Researcher: The target is a ribbon-helix-helix domain-containing protein from Burkholderiales: MCEIFIRANAQSYACESRSMRLHGVATSVRLESLFWRVLEDIAARDGMRVAQLIERLYDELVEYRGEAANFTSFLRVCCLRYQMLRADGRISADPGTRVRSLDAADVFEGLAEDLYDPRPLHAAA

The starting antibody Fv, numbered sequentially along each chain, is: VH: QVQLQQWGAGLLKPSETLSLTCGVYGESYDRFYLSWVRQPPGKRLEWIGEINFLGETYYHPSLKSRVTISLDMSKNQFSLNLTSVTAADTAVYFCARGRLGPDPEVGPWGQGTLVTVSS VL: DIQMTQSPSFVSASVGDRVTITCRASQGIGKLFAWYQQKPGKAPKLVIYAASRLQSGVPSRFSGSGSGTEFTLTISSLQPEDFATYYCQHNLWDLSFGQGTKLEIK

Structure prediction before any mutation:
Amino acid sequence: MCEIFIRANAQSYACESRSMRLHGVATSVRLESLFWRVLEDIAARDGMRVAQLIERLYDELVEYRGEAANFTSFLRVCCLRYQMLRADGRISADPGTRVRSLDAADVFEGLAEDLYDPRPLHAAA
Amino acid sequence: QVQLQQWGAGLLKPSETLSLTCGVYGESYDRFYLSWVRQPPGKRLEWIGEINFLGETYYHPSLKSRVTISLDMSKNQFSLNLTSVTAADTAVYFCARGRLGPDPEVGPWGQGTLVTVSS
Amino acid sequence: DIQMTQSPSFVSASVGDRVTITCRASQGIGKLFAWYQQKPGKAPKLVIYAASRLQSGVPSRFSGSGSGTEFTLTISSLQPEDFATYYCQHNLWDLSFGQGTKLEIK
Repeated sequence: MCEIFIRANAQSYACESRSMRLHGVATSVRLESLFWRVLEDIAARDGMRVAQLIERLYDELVEYRGEAANFTSFLRVCCLRYQMLRADGRISADPGTRVRSLDAADVFEGLAEDLYDPRPLHAAA
Repeated sequence: QVQLQQWGAGLLKPSETLSLTCGVYGESYDRFYLSWVRQPPGKRLEWIGEINFLGETYYHPSLKSRVTISLDMSKNQFSLNLTSVTAADTAVYFCARGRLGPDPEVGPWGQGTLVTVSS
Repeated sequence: DIQMTQSPSFVSASVGDRVTITCRASQGIGKLFAWYQQKPGKAPKLVIYAASRLQSGVPSRFSGSGSGTEFTLTISSLQPEDFATYYCQHNLWDLSFGQGTKLEIK
């Protein structure tokens, strides 16, 4: 039952800390290595280094919600959400399609609201 | 198998604009960035900036006001312009390609161009 | 901006020696770290990426270790062709390099 889980490379869940510039402040972000790899894949798809992606996500989250509470938890959820959307075919398998170019209304069509906030970006402000 | 070749003027007077071009020969640009790095004589390598395959640029903060990097996809070339040069800009300039994503690496590099800013 | 500091600045060693070079980052960079070899008049050549992974075509006598803020390059048995300057580098936001370590043959 658990072989596909317990045979995971132990380094995949070893934590790494990286310094980020969040609103110009050096802040340590600590995530398991596997989450770093997923974030790096997301960033590369959009032509960015992971630090650039994370700094942009921080700014966008603050703009949308007024704050970035639980930011590392937010990043882990982004990784899982990205993989779920890819598995469901809601994000193109084409690596040339930028995540930033996706239409949220199309991507979220038919999904439960408990998974996604239905408010558009400008309405949240 | 990607190869980079670079060219441009190597002797400048103070206040002139440094202009270098790098030709990229080979495979796809997907998930890559193209960088300029310089090395003053006897000194460390200094990153100048980069451009990704989407045309977005990132520059070292100390050079941001003077640097422009451009990409011409039709010619597979990218360029460096550095304005208002001084003797401190004397260096060997390299272009390089970097890989984005998990396990990033940098290479190949261009052959290097010595740029001398006269006094 | 992350400062990369190498030590030592110079190493004088004989063929066959084991050589160790260290690099410190002023802030945590995880494993977004590389070692480069540069010979006079040439472009830098990647030796180690992701802190510990050997670049294709680089001899197995080269090894790298470290994570976070401290990193090490080891050459287990120095060869004549290893005479060069070595640079550490992070690629978190940009490509910042250390000041270099010149490896000379006695």

Modeller: Every structure and binding outcome here is computed, not measured.

Researcher: If light-chain G30N were the only change, would binding stay the same?

Modeller: No, predicted binding drops sharply. G30, in CDR-L1, hydrogen-bonds backbone to backbone with target strand residue S17, while the variant has no reliable placement. Glycine's small size and flexibility may allow that close approach.

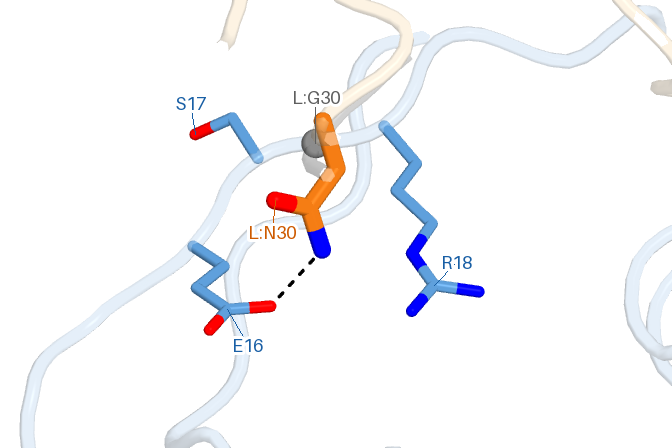
Light-chain G30N near target E16, S17 and R18, with the old side chain gray, the new orange and target residues blue. Dashes in these pictures mark polar contacts in a single prediction; the description keeps to bonds found in a majority of the models.

Researcher: Keep or cut heavy-chain Y33W and E50W with light-chain N91S?

Modeller: Cut; predicted binding is far worse. All three original residues engage target R49: Y33 by hydrogen bonding and packing, E50 by a salt bridge, N91 through its backbone. No dependable pose emerges. Lost charge and added bulk are plausible causes, but are untested separately.

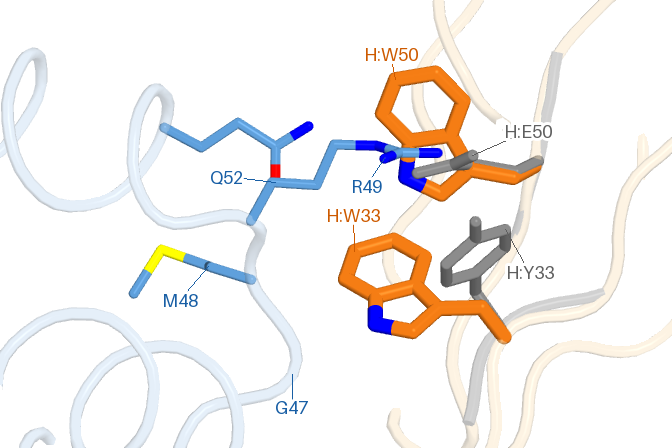
Heavy-chain Y33W and E50W, overlaid on the earlier pose, near target G47, M48, R49 and Q52.

Researcher: Would heavy-chain Y33I alone be expected to raise or lower binding?

Modeller: Neither, most likely. Isoleucine cannot make tyrosine's hydrogen bond and only grazes target R49, suggesting this CDR-H1 contact is dispensable. The starting design stays.

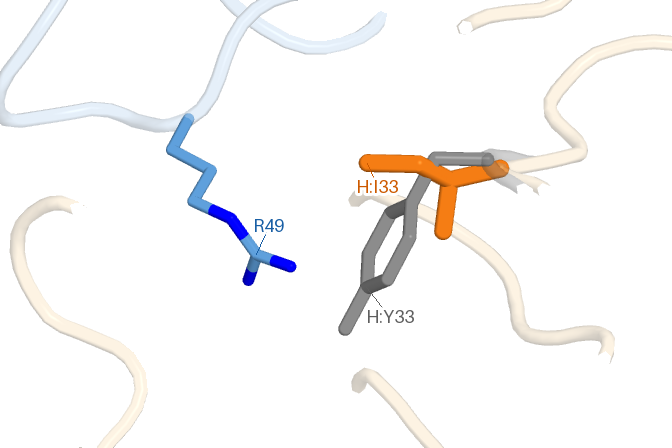
Heavy-chain Y33I beside target R49.

Researcher: How does heavy-chain L54Y alter the interaction?

Modeller: It is predicted to strengthen it, giving the best design so far. In CDR-H2, leucine rests against target D46 and R98. Tyrosine keeps both, adds G47, and hydrogen-bonds to the backbones of target R45 and G96. A ring with a polar tip seems to suit this spot. Elsewhere, heavy-chain E56 gains a salt bridge to target R98, while heavy-chain D103 loses its bridge to target R37.

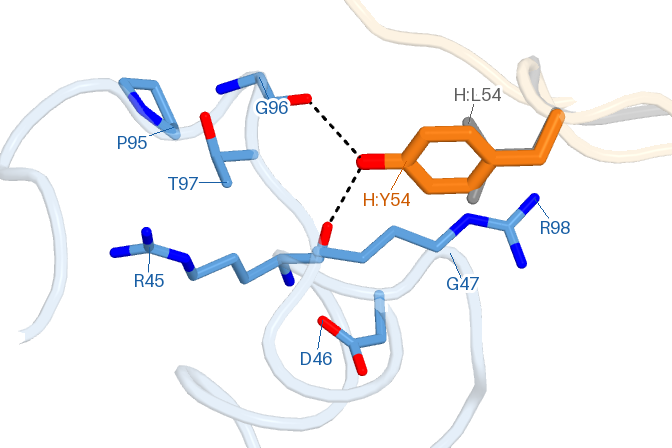
Heavy-chain L54Y among target R45, D46, G47, G96 and R98.

Researcher: With heavy-chain Y58T and light-chain G28W and W93D added, would binding hold?

Modeller: No, it is predicted to fall steeply. Originally, Y58 lies against target Q52, G28 pairs with the backbone of target S19, and W93 packs against target R21. The variant cannot be placed confidently. Crowding the strand or losing aromatic packing could be responsible.

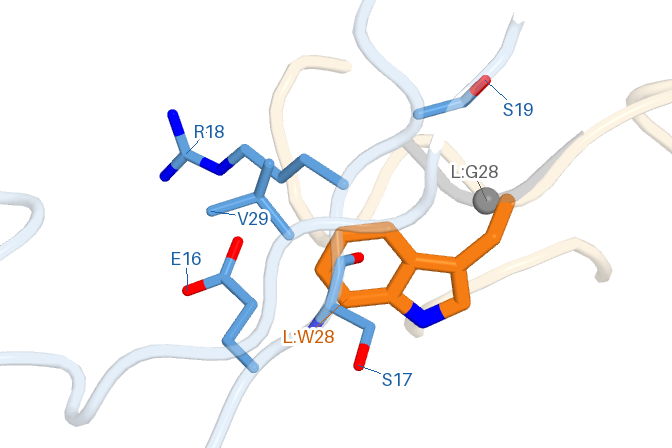
Light-chain G28W, overlaid on the earlier pose, near target S17, R18 and S19.

Researcher: What is your call on heavy-chain Y33I now that Y54 is present?

Modeller: Indifferent; predicted binding is about level, so Y33 stays. The hydrogen bond to target R49 again gives way to a glancing contact. Light-chain L95 also loses its packing there, while heavy-chain D103 regains its bridge to target R37, perhaps compensating.

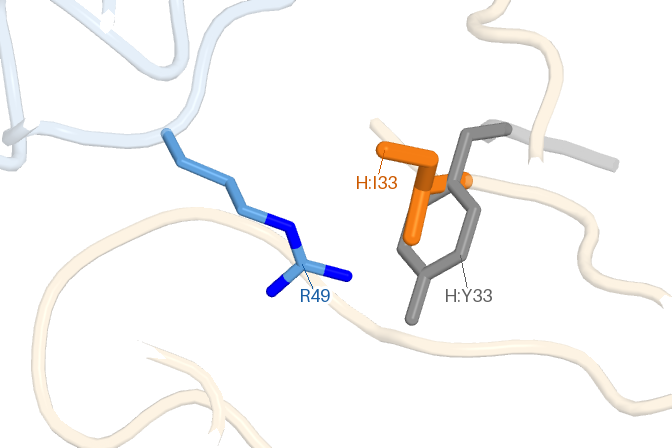
Heavy-chain Y33I next to target R49.

Researcher: Should light-chain L92P and L95T raise or lower binding?

Modeller: Lower it greatly, by prediction. In CDR-L3, L92 skims target R18 to M20, R49 and A51, while L95 packs against target R49. With no trustworthy pose for the variant, I can only suspect that proline distorts the loop or threonine removes useful nonpolar surface.

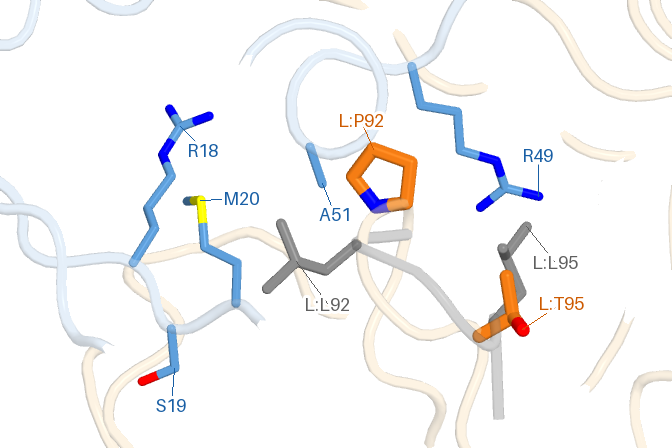
Light-chain L92P and L95T near target R18, S19, M20, R49 and A51.

Researcher: What do heavy-chain P102A and light-chain L92Y and L95M do to the interaction?

Modeller: They weaken it greatly in the model. Y92 packs against target R18, V50 and A51, which looks like a gain. But A102 loses proline's packing on target E40, and M95 loses leucine's on target R49. Those losses may outweigh it, or tyrosine may itself fit poorly.

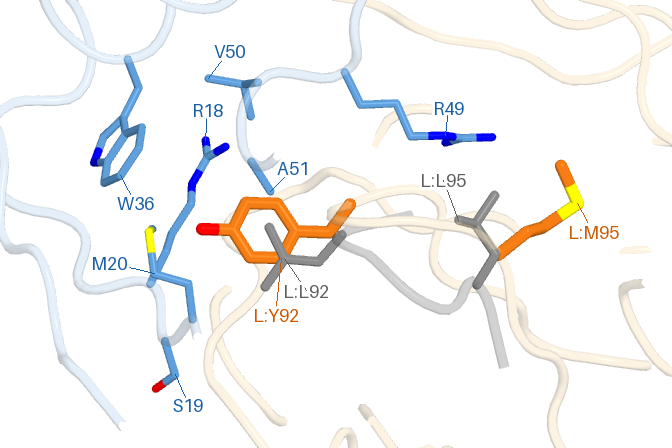
Light-chain L92Y and L95M near target R18, R49, V50 and A51.

Researcher: Would binding be unchanged with heavy-chain Y33I and Y54G plus light-chain L32H?

Modeller: No, the prediction is far worse. Where L32 packs against target R18, histidine adds hydrogen bonds to target R18 and E40. However, I33 gives up the bond to target R49, and G54 loses tyrosine's hydrogen bonds and packing. Given the earlier single changes, I suspect losing Y54 most.

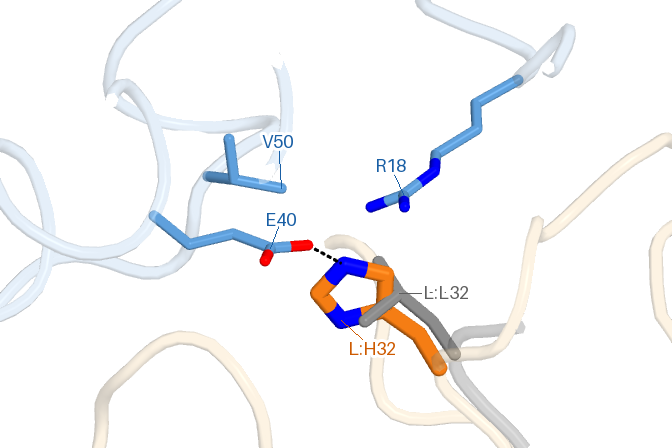
Light-chain L32H beside target R18, E40 and V50.

Researcher: Keep or cut heavy-chain E50F with light-chain G30S and L95I?

Modeller: Cut; modelled binding worsens markedly, with no credible pose. Phenylalanine cannot replace E50's salt bridge to target R49, serine adds a side chain beside the target strand, and isoleucine reshapes another contact with target R49. Any could contribute.

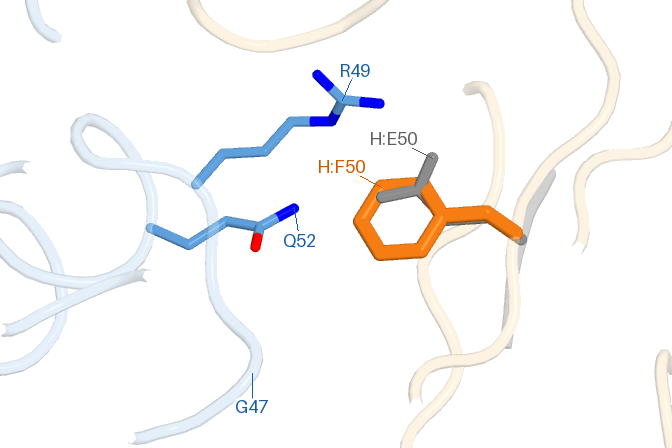
Heavy-chain E50F, overlaid on the earlier pose, near target G47, R49 and Q52.

Researcher: Which way should heavy-chain Y33I with light-chain K31N and D94N move binding?

Modeller: Up, most likely, and all three are carried forward. K31 bonds to target E16 through its backbone; N31 hydrogen-bonds to target R18, and removes a positive charge near that arginine. D94 has no stable contact, while N94 and I33 just brush target R49. Since Y33I alone is neutral, the light-chain changes probably matter, though neither is isolated.

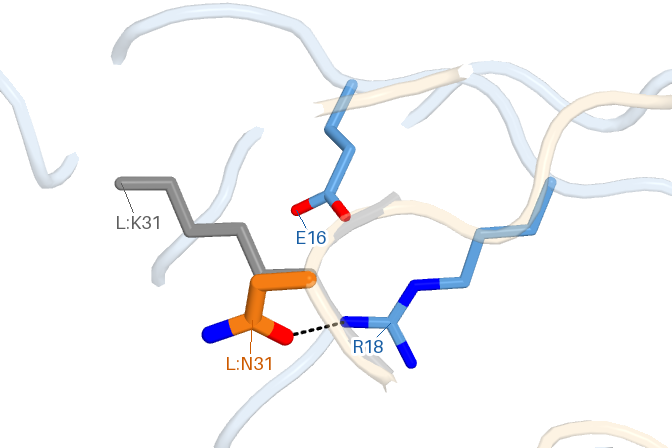
Light-chain K31N beside target E16 and R18.

Researcher: How do heavy-chain Y58Q and G107D affect the interaction?

Modeller: They enhance it in the prediction, so both join the best design so far. Q58 has less contact with target Q52 than tyrosine does, and position 107, in CDR-H3, has no steady target contact before or after. The contacts don't explain this gain.

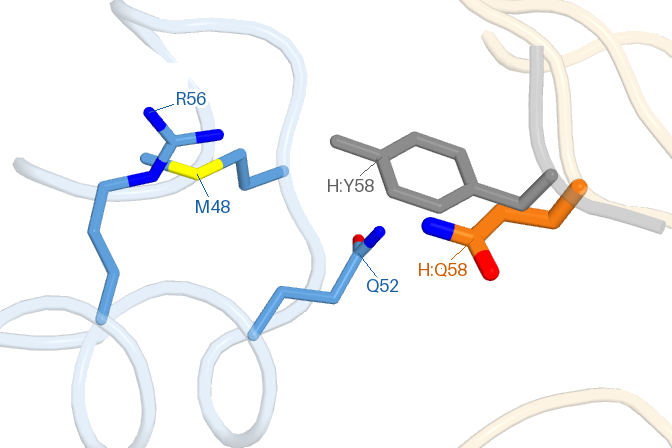
Heavy-chain Y58Q near target M48, Q52 and R56.

Researcher: Would heavy-chain F53L with light-chain N31Q and L92F leave binding the same?

Modeller: No, it is expected to decrease greatly. F92 extends leucine's packing on target R18 and A51 to M20 and V50. Yet L53 loses contact with target G47, and Q31 loses asparagine's hydrogen bonds to target E16 and R18. Light-chain Q27 and W93 also lose theirs to target S19, so a disturbed grip on the strand may be the cost.

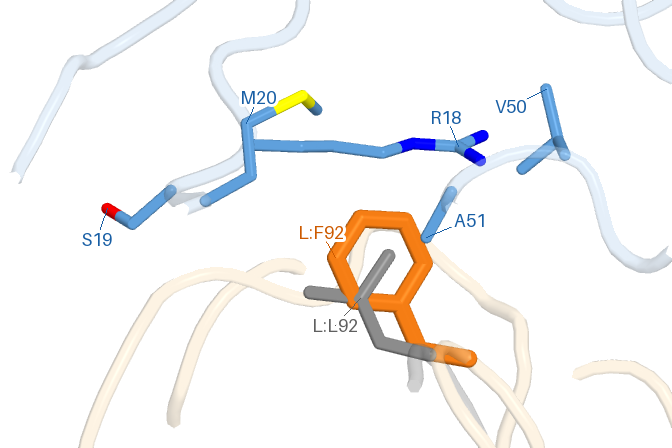
Light-chain L92F among target R18, S19, M20, V50 and A51.

Researcher: And your call on heavy-chain D30S and F53I with light-chain L32V?

Modeller: Keep; predicted binding improves, making this the best design so far. S30 loses a faint contact with target P95, I53 loses phenylalanine's packing on target G47, and the smaller V32 still packs against target R18. Light-chain G30 regains its backbone bond to target S17, and light-chain N91 adds a hydrogen bond to target R49. Smaller side chains may let the light chain settle better, but no single change earns the credit.

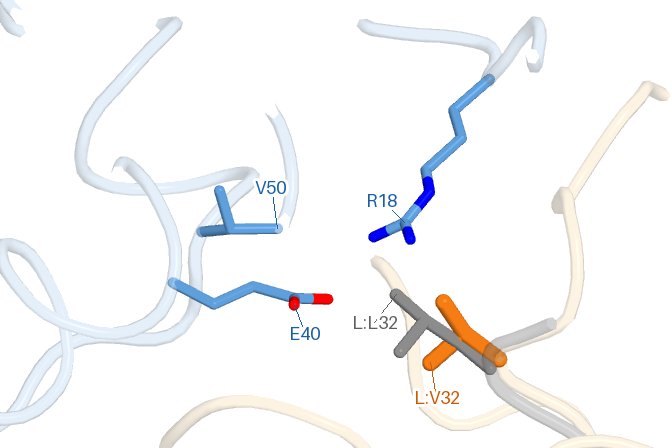
Light-chain L32V beside target R18, E40 and V50.

Researcher: Would you expect light-chain L95P to raise or lower binding?

Modeller: Lower it, by prediction, so L95 stays. Proline packs against target R49, which leucine now only grazes, but neighboring light-chain N94 loses its backbone hydrogen bond to that arginine. Proline's rigid ring probably constrains the loop unfavorably.

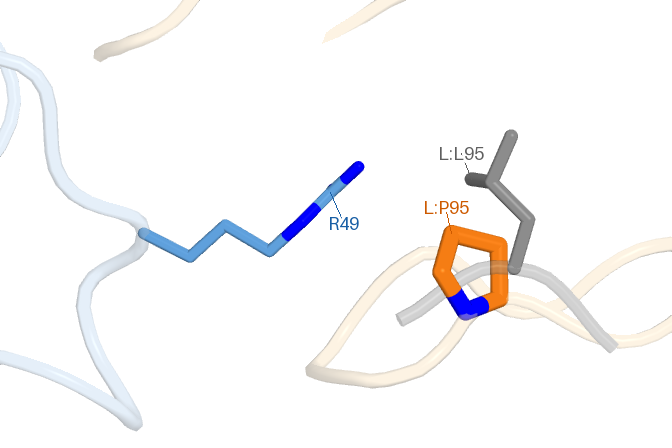
Light-chain L95P beside target R49.

Researcher: Which design is best overall?

Modeller: The one carrying heavy-chain D30S, Y33I, F53I, L54Y, Y58Q and G107D, with light-chain K31N, L32V and D94N. Its modelled interface is confident, and its predicted binding is far better than the start's: VH: QVQLQQWGAGLLKPSETLSLTCGVYGESYSRFILSWVRQPPGKRLEWIGEINIYGETQYHPSLKSRVTISLDMSKNQFSLNLTSVTAADTAVYFCARGRLGPDPEVDPWGQGTLVTVSS VL: DIQMTQSPSFVSASVGDRVTITCRASQGIGNVFAWYQQKPGKAPKLVIYAASRLQSGVPSRFSGSGSGTEFTLTISSLQPEDFATYYCQHNLWNLSFGQGTKLEIK

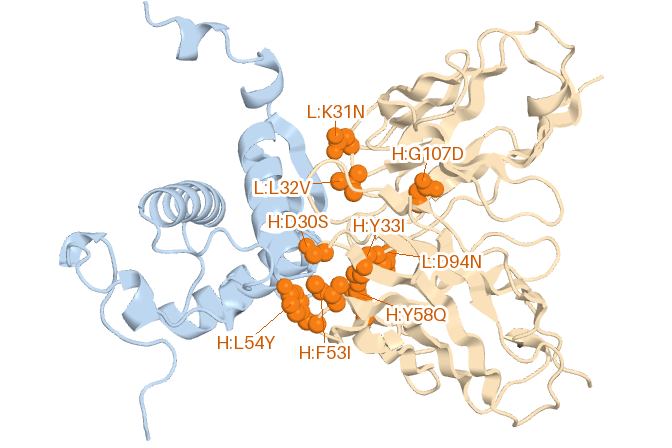
The final complex, with the target pale blue, the binder pale orange and side chains that differ from the start as orange spheres.

Researcher: What does this target want from a binder?

Modeller: The predictions favor surrounding target R49 with an acid at heavy-chain 50, nonpolar packing from heavy-chain L100, and hydrogen bonds from light-chain N91 and N94. Heavy-chain 54 favors tyrosine, reaching target R45 to G47 and R98. Heavy-chain R31, E56 and D103 supply opposite charges to target D41, R100 and R37.

Along the target's E16 to R21 strand, they favor light-chain glycines at 28 and 30 for backbone pairing, polar Q27 and N31, compact nonpolar V32 and L92, and aromatic W93.

They disfavor asparagine at light-chain 30 and proline at light-chain 95. Aromatics at heavy-chain 50 or light-chain 92 also fare badly, though only ever alongside other changes. Extra packing appears to be a poor trade when it costs backbone hydrogen bonds.